Q: A proline closes the chain of the target, a GNAT family acetyltransferase from Rhodospirillales, and lies at the edge of the site for a helical minibinder.

The target sequence is MNRSAETLPRLRIEPLGPEHVTAGFDAGMPLVNAYLADALALQAVHLGRAFVAVESGDARVRGFYTLHGHRIDGWRTGAAAKLRPDAAAGAIRIAGFGVDRRYRGRGIGTLLFADALRRAKRVSSEVGVQAVVLDATDGRAEAFYRGYGFSPVGPPEVAPPGRLWLRIADVP

The starting binder is MEEELKEFLEEYKKAAEKGISPRRAFVKFVNKKGLDSYDFLVEFIKKYGKDPEQKEIVEELLQ

Structure prediction before any mutation:
Amino acid sequence: MNRSAETLPRLRIEPLGPEHVTAGFDAGMPLVNAYLADALALQAVHLGRAFVAVESGDARVRGFYTLHGHRIDGWRTGAAAKLRPDAAAGAIRIAGFGVDRRYRGRGIGTLLFADALRRAKRVSSEVGVQAVVLDATDGRAEAFYRGYGFSPVGPPEVAPPGRLWLRIADVP
Amino acid sequence: MEEELKEFLEEYKKAAEKGISPRRAFVKFVNKKGLDSYDFLVEFIKKYGKDPEQKEIVEELLQ
């Protein structure tokens, strides 16, 4: 049975609300789990926005991502230094991104990421942001992001470990 | 959209011969065509998600 072909048509990706069930969510990484657990509180003070994957008729969160405003100091990173020599660039950071371990292998993560990227493009048509920024937690995550064209922000000596970016113009 | 889905498969097969991953081929194709990557991905899975001849590309694209 092709699990993705059954799951993806039933999936909805929508803003996190209080009606969603987040209790028991486990992406296998405590820091990722914490982004979801804290998301409503962060939304209330405008520190981030969460978007969740649910199946129709079920409020349990199967996966999620969070978006945040982010500042790139162009003169402090090799890649960003070319954006504007005298000012910081605006960016959108994807900080949390995870799929519950029970629902892996169904394409949920790939669809969530595609939704995050198209939402970032939509935001860029309303406000001046020039890049999407994120942090890869391991080599598998880095390979996933590099497949979309993400690349290191700068040399390892001057950039946070695992920080990758993609220009808005290059978002698929 | 059915035309673009078939065209992507043709381009993927050529890209695969050169060792280019399905994800990179997908990104290149949707950018070239100006397609919405989310909608195109969903339509691709609807059409080919249960096609045994395309099992490898589907699995690799959704990894």

How do they meet?

A: Binder helix 2 lies against target Phe144, Gly147, Tyr148 and Pro172, helix 3 against Leu8, Leu111, Ala114 and Arg118, and helix 4 near Thr110. All structures and outcomes here are computed, not measured. Each step mutates the parent, the best binder so far, and is compared with it.

Q: Does Val30Tyr/Tyr38Asn raise, lower or preserve predicted binding?

A: It lowers it. In the parent, Val30 in helix 2 touches target Pro172, while Tyr38 in helix 3 covers target Ile13, Leu111, Ala114, Asp115 and Arg118. Asparagine may be too small for that patch, but the variant cannot be placed reliably.

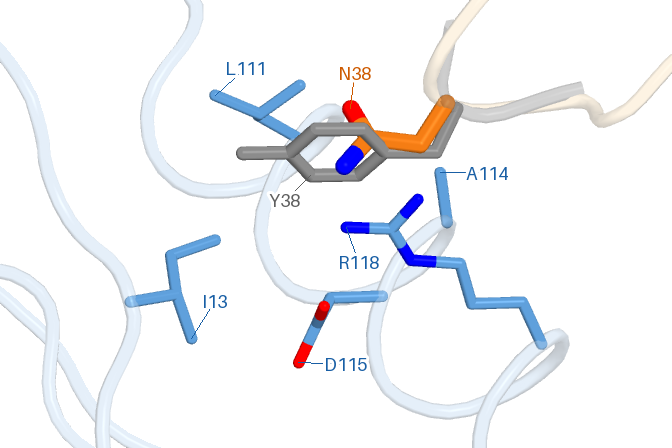
Tyr38Asn overlaid on the parent's pose near target Leu111 and Arg118, with the old side chain gray, the new orange and target residues blue. Here and below, any dashes link polar atoms that lie close in one sampled model; some don't hold up in repeat predictions, and the text doesn't count them.

Q: Is Arg24His/Tyr38Glu expected to enhance or reduce affinity?

A: It is expected to reduce it sharply. Arg24 in helix 2 rests on target Gly147 in the parent. Glutamate at 38 could suffer beside target Asp115, though the new pose is too uncertain to tell.

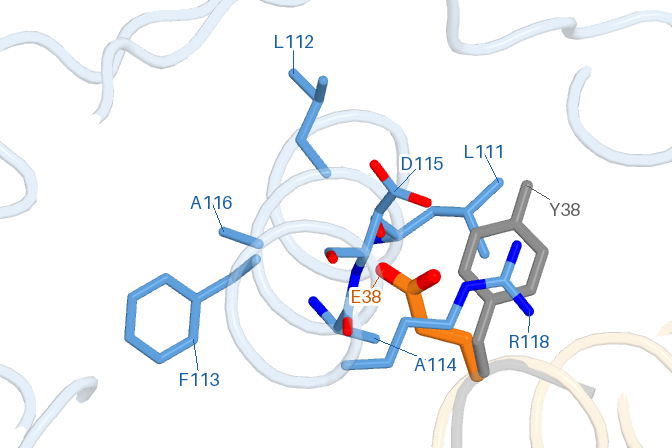
Tyr38Glu overlaid on the parent's pose near target Ala114, Asp115 and Arg118.

Q: Is the predicted effect of Lys50Tyr/Gln63Met positive, negative or null?

A: Negative. The parent's loop residue Lys50 touches target Ala5, and its terminal Gln63 grazes target Thr110 and Phe144. Both replacements are greasier, but no dependable pose emerges to explain the loss.

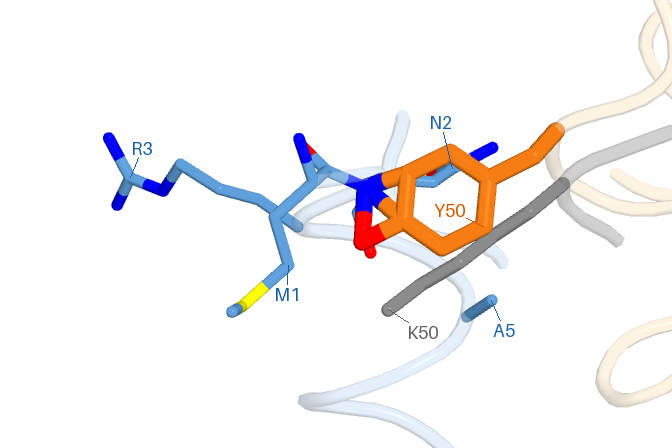
Lys50Tyr near target Met1, Asn2 and Ala5.

Q: Does Arg23Tyr/Leu62Tyr leave predicted binding unchanged?

A: No, it falls steeply. Arg23 in helix 2 normally lies across target Phe144, Gly147 and Tyr148, and Leu62 in helix 4 against target Leu8, Gly107 and Thr110. Rigid rings may fit poorly here, but their placement is unresolved.

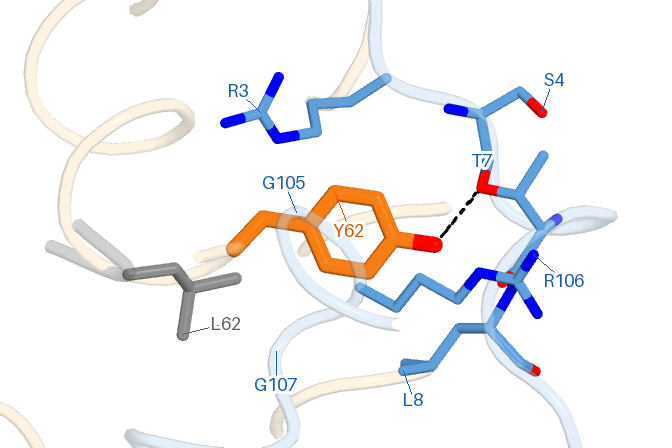
Leu62Tyr near target Leu8, Arg106 and Gly107.

Q: Does Ser37Arg/Tyr38Leu raise, lower or preserve modelled binding?

A: It lowers it greatly. The parent's Ser37, in helix 3, hydrogen-bonds to the backbone of target Pro172. Arginine is much bulkier, and leucine lacks tyrosine's ring and hydroxyl. Either could matter, and the pose is unreliable.

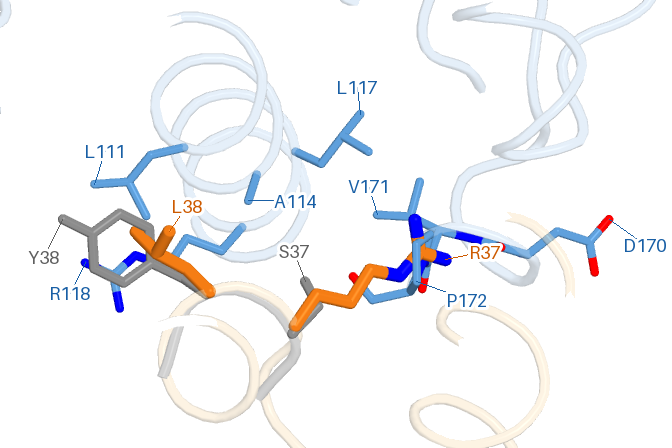
Ser37Arg/Tyr38Leu overlaid on the parent's pose near target Leu111, Arg118 and Pro172.

Q: Should Gln63Asn enhance or reduce predicted affinity?

A: It is expected to enhance it, and this becomes the parent. The shorter amide still only brushes target Thr110 and Phe144, so its own contacts explain little. Elsewhere, binder Val42, Ile45 and Lys46 gain contact with target Leu111, Ala5 and Pro9, respectively.

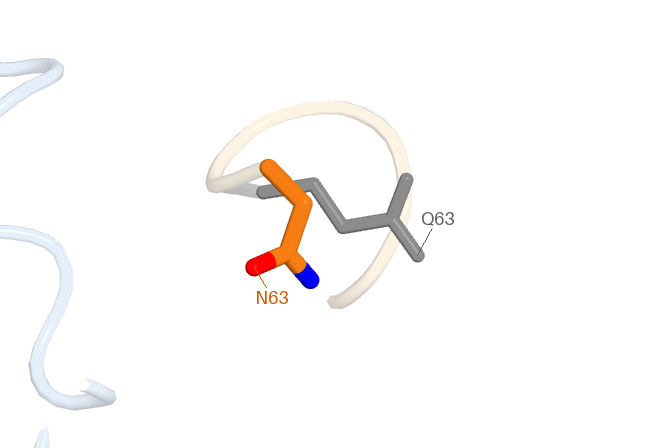
Gln63Asn, with no target residue near enough to draw.

Q: Is the computed effect of Val27Leu/Ile45Leu positive, negative or null?

A: Negative. In helix 2, Leu27 trades target Tyr148 for Ala114 and Leu117 while keeping Pro172. In helix 3, position 45 loses its hold on target Ser4, Ala5 and Leu8. The binder shifts, breaking the salt bridge from its Asp36 to target Arg118.

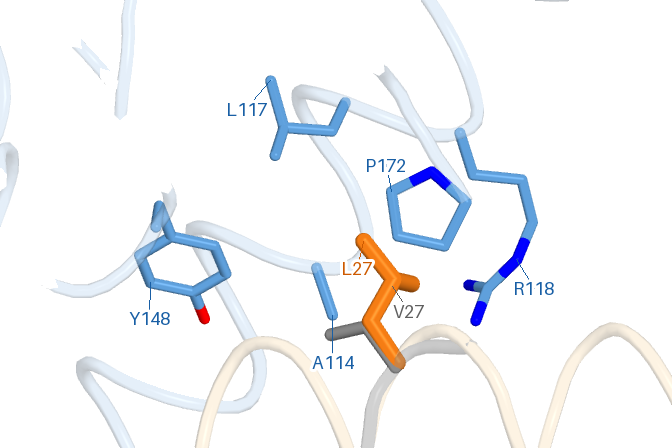
Val27Leu near target Ala114, Leu117 and Tyr148, with the parent overlaid on the new pose.

Q: Does Ile45Val/Leu62Asn leave modelled binding unchanged?

A: No, it drops a long way. The binder shifts again, leaving Val45 against only target Met1. Asn62 hydrogen-bonds to the backbone of the target's Gly105 to Gly107 loop but leaves Thr110. Those bonds may not repay the lost nonpolar contact.

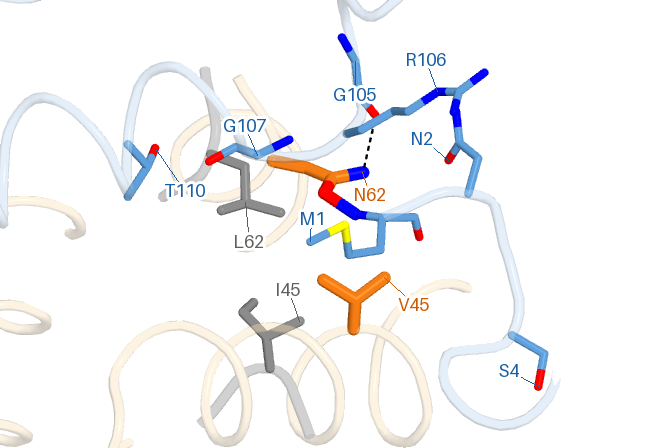
Ile45Val/Leu62Asn near target Met1, Gly105, Arg106 and Gly107.

Q: Does Val42Ala/Leu62Met raise, lower or preserve predicted binding?

A: It lowers it. Trimming Val42 in helix 3 gives up target Leu111, while Met62 leaves target Thr110 for Arg106. The pose slides, and the salt bridge to target Arg118 goes too.

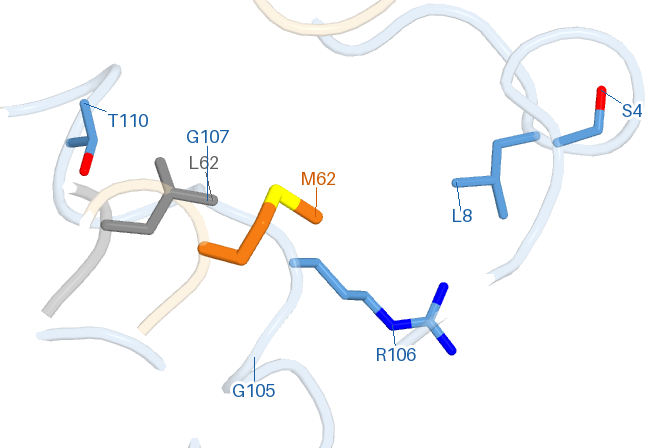
Leu62Met near target Arg106, Gly107 and Thr110.

Q: Is Ser37Trp/Leu41Met expected to enhance or reduce affinity?

A: The prediction is a large reduction. Trp37 adds target Leu117 and Tyr148, and Met41 in helix 3 presses closer to target Thr110 and Leu111. However, binder Val27 and Asn31 lose target Pro172, so the bulky indole may be crowding its neighbours.

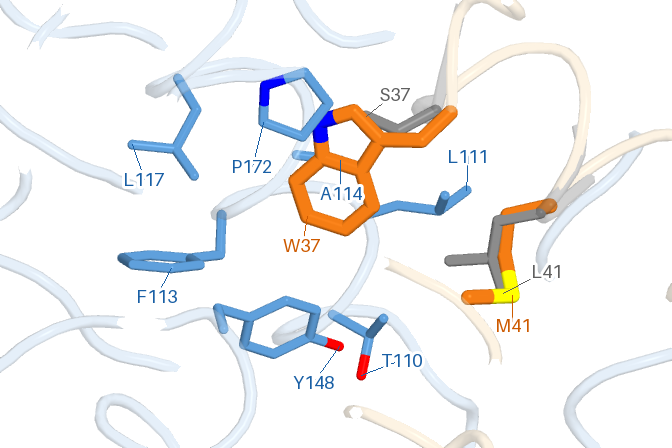
Ser37Trp/Leu41Met near target Leu111, Leu117, Tyr148 and Pro172.

Q: Is the predicted effect of Asn31Phe positive, negative or null?

A: Roughly null, so the parent stays. This helix 2 position extends its reach from target Pro172 to Ala114, Leu117 and Arg118, a largely nonpolar surface suited to a ring. But the binder shifts and Asp36 loses its salt bridge, perhaps cancelling the gain.

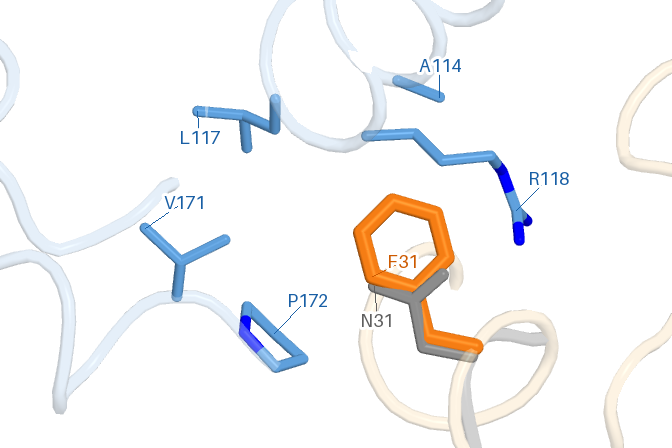
Asn31Phe near target Ala114, Leu117, Arg118 and Pro172, with the parent overlaid on the new pose.

Q: Does Ile45Leu/Lys50Asp leave predicted binding unchanged?

A: No, it goes down markedly. In this parent, Lys50 forms a salt bridge with target Glu6, which aspartate would probably repel, and Ile45 meets target Ser4, Ala5 and Leu8. Without a trustworthy pose, the cause stays open.

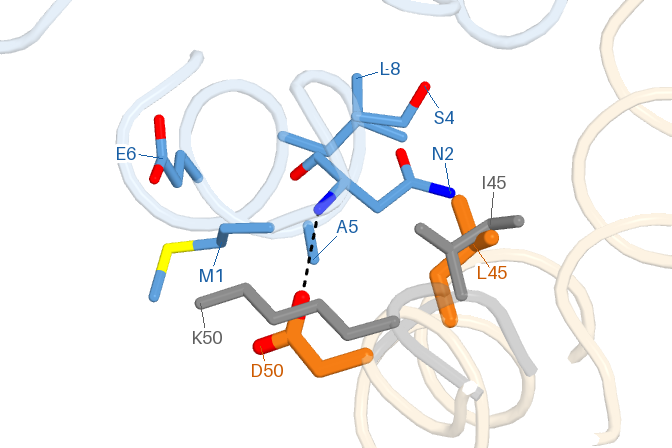
Ile45Leu/Lys50Asp near target Ala5, Glu6 and Leu8.

Q: Does Asn31Phe/Tyr38Arg raise, lower or preserve computed binding?

A: It raises it greatly, and both mutations are kept. The binder shifts, with Phe31 covering target Ala114, Leu117, Arg118 and Pro172, partly Tyr38's old ground. Arg38 lays its long chain along target Leu8 and Leu111 and hydrogen-bonds to the backbone of Pro9 and Leu11, despite the like charge of target Arg12 nearby. Since Phe31 alone changes little, arginine appears to make the difference, at least alongside that ring.

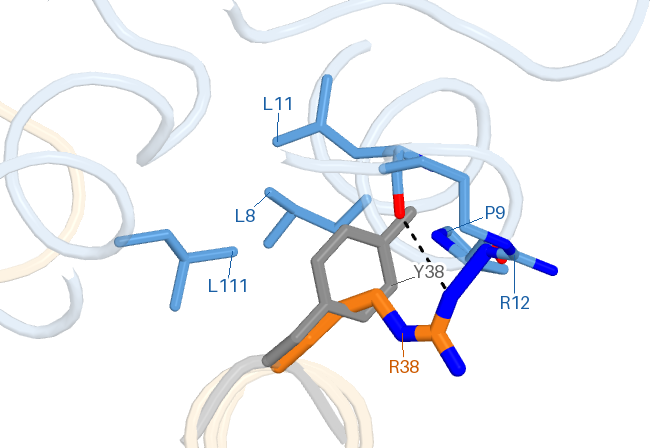
Tyr38Arg near target Leu8, Pro9, Leu11 and Arg12, with the parent overlaid on the new pose.

Q: Is Ser37Pro/Ile45Leu expected to enhance or reduce affinity?

A: It is expected to enhance it, and the pair carries forward. Position 37 swaps a hydrogen bond to target Arg118 for snug contact with Ala114 and Arg118, and proline often suits the start of a helix. Leu45 only skims target Ser4 and Leu8. Their contributions cannot be separated.

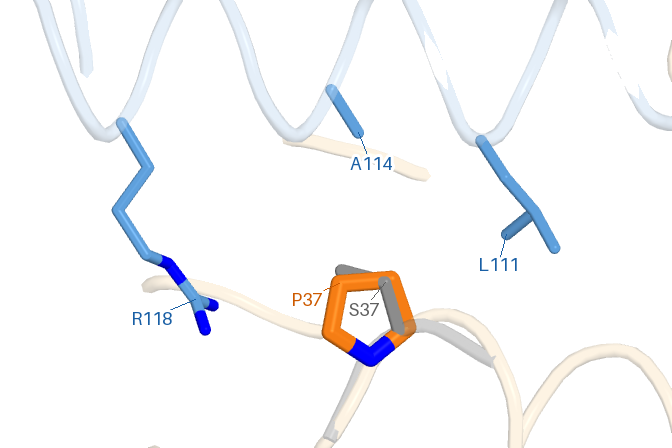
Ser37Pro near target Leu111, Ala114 and Arg118.

Q: Is the modelled effect of Val30Ala/Asn63Thr positive, negative or null?

A: Negative. Thr63 gains contact with target Phe144 and a backbone bond to Gly109, but Ala30 loses valine's faint touch on target Arg118. Helix 2 seems to loosen, as binder Phe26, Val27 and Phe31 let go of target Thr110, Tyr148 and Leu117, respectively.

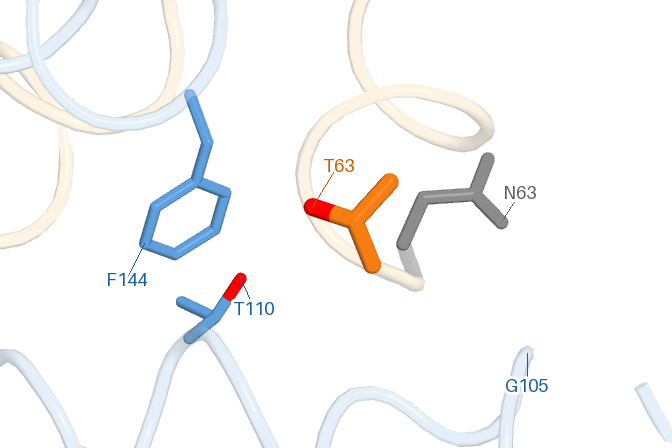
Asn63Thr near target Gly105, Thr110 and Phe144.

Q: Does Arg23Tyr by itself leave predicted binding unchanged?

A: No, it goes down. Tyrosine meets target Phe144 and Tyr148 just as arginine does, and the binder's tail gains backbone bonds. Yet binder Phe31 loses target Leu117, and binder Leu35 its backbone bond to target Arg118. Flexible arginine may let the helix seat better.

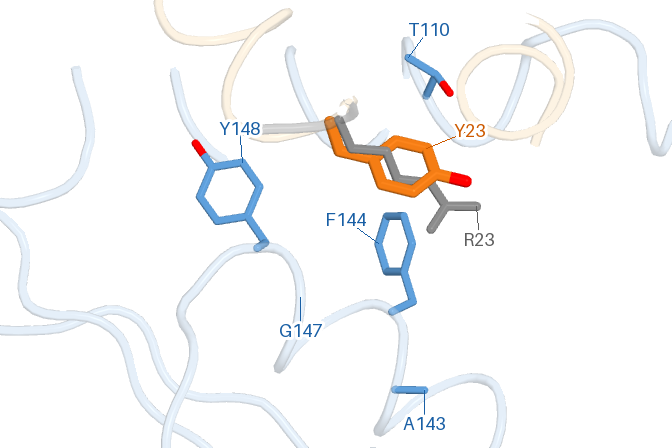
Arg23Tyr near target Phe144, Gly147 and Tyr148.

Q: Does Ser21Thr/Glu60Thr raise, lower or preserve predicted binding?

A: It raises it, giving a new parent. Thr21, in the loop before helix 2, keeps serine's hydrogen bond to the backbone of target Gly147, and binder Arg23 now touches that glycine too. Position 60 in helix 4 still only grazes target Thr110. Such small changes do not settle the cause.

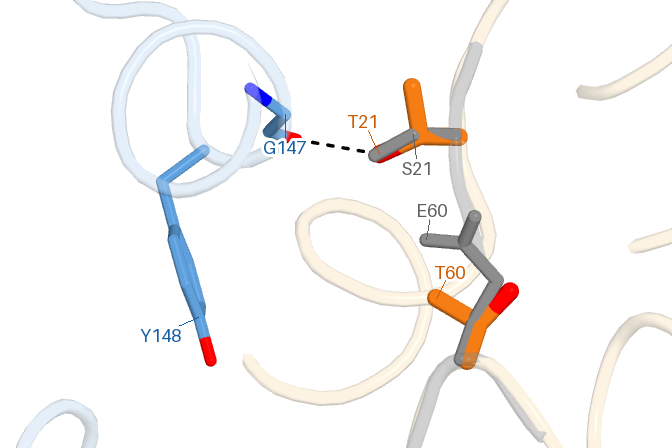
Ser21Thr/Glu60Thr, with target Gly147 and Tyr148.

Q: Is Arg23Pro/Phe31Arg expected to enhance or reduce affinity?

A: It is expected to reduce it severely. Pro23 keeps target Tyr148 but loses Phe144 and Gly147. Arg31 abandons target Ala114, Leu117 and Arg118 for Lys121 and a backbone bond to Pro172. Both give up nonpolar contact, a plausible cost.

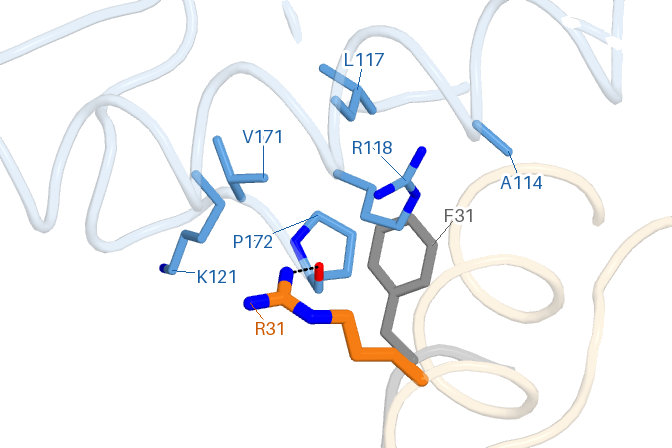
Phe31Arg near target Leu117, Arg118, Lys121 and Pro172.

Q: Is the predicted effect of Arg38Tyr/Asn63Lys positive, negative or null?

A: Strongly negative. Tyr38 keeps the backbone bond to target Pro9 but loses the one to Leu11, along with the Leu8 contact. Lys63 drifts clear of target Gly105 and Phe144. The result fits a preference for Arg38, though lysine may share the blame.

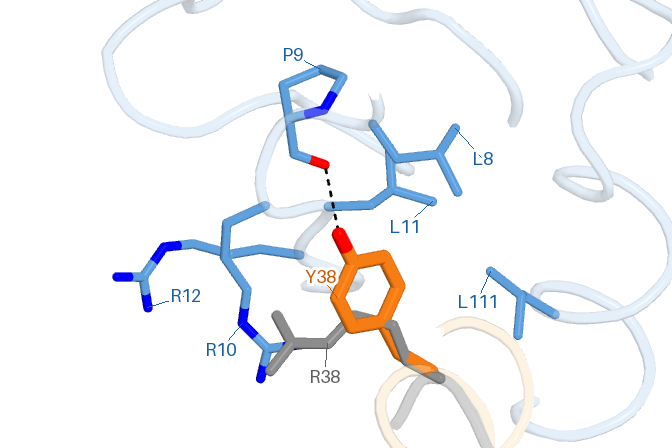
Arg38Tyr near target Leu8, Pro9, Leu11 and Leu111.

Q: Which design is best overall?

A: The one carrying Ser21Thr/Asn31Phe/Ser37Pro/Tyr38Arg/Ile45Leu/Glu60Thr/Gln63Asn, which is predicted to bind far better than the start, with a confidently modelled interface.

Its sequence is MEEELKEFLEEYKKAAEKGITPRRAFVKFVFKKGLDPRDFLVEFLKKYGKDPEQKEIVETLLN

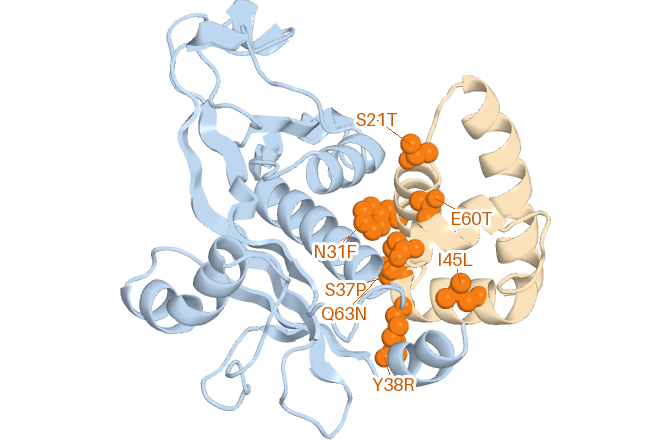
The final complex, with the target pale blue, the binder pale orange and side chains that differ from the start as orange spheres.

Q: What does this target want from a binder?

A: The predictions favor arginine at binder position 38, long enough to cross target Leu8 and Leu111 and bond to the backbone of Pro9 and Leu11, paired with Phe31 over target Ala114, Leu117, Arg118 and Pro172. Around target Gly147 and Tyr148, they favor a small hydroxyl side chain at 21 and arginines at 23 and 24. Compact nonpolar residues at 27, 37, 41 and 42 line the target's central helix and its Leu8 region, while Leu62 meets its Gly105 to Gly107 loop. At 63, asparagine is preferred to glutamine.

Tyrosine at 23 is disfavored even alone. On weaker evidence from paired mutations, the predictions argue against bulk at 37, charge at 31, trimming Val30 or Val42, and replacing Leu62. New contacts at a mutated residue can come at the cost of others, so the seating of the whole binder needs watching.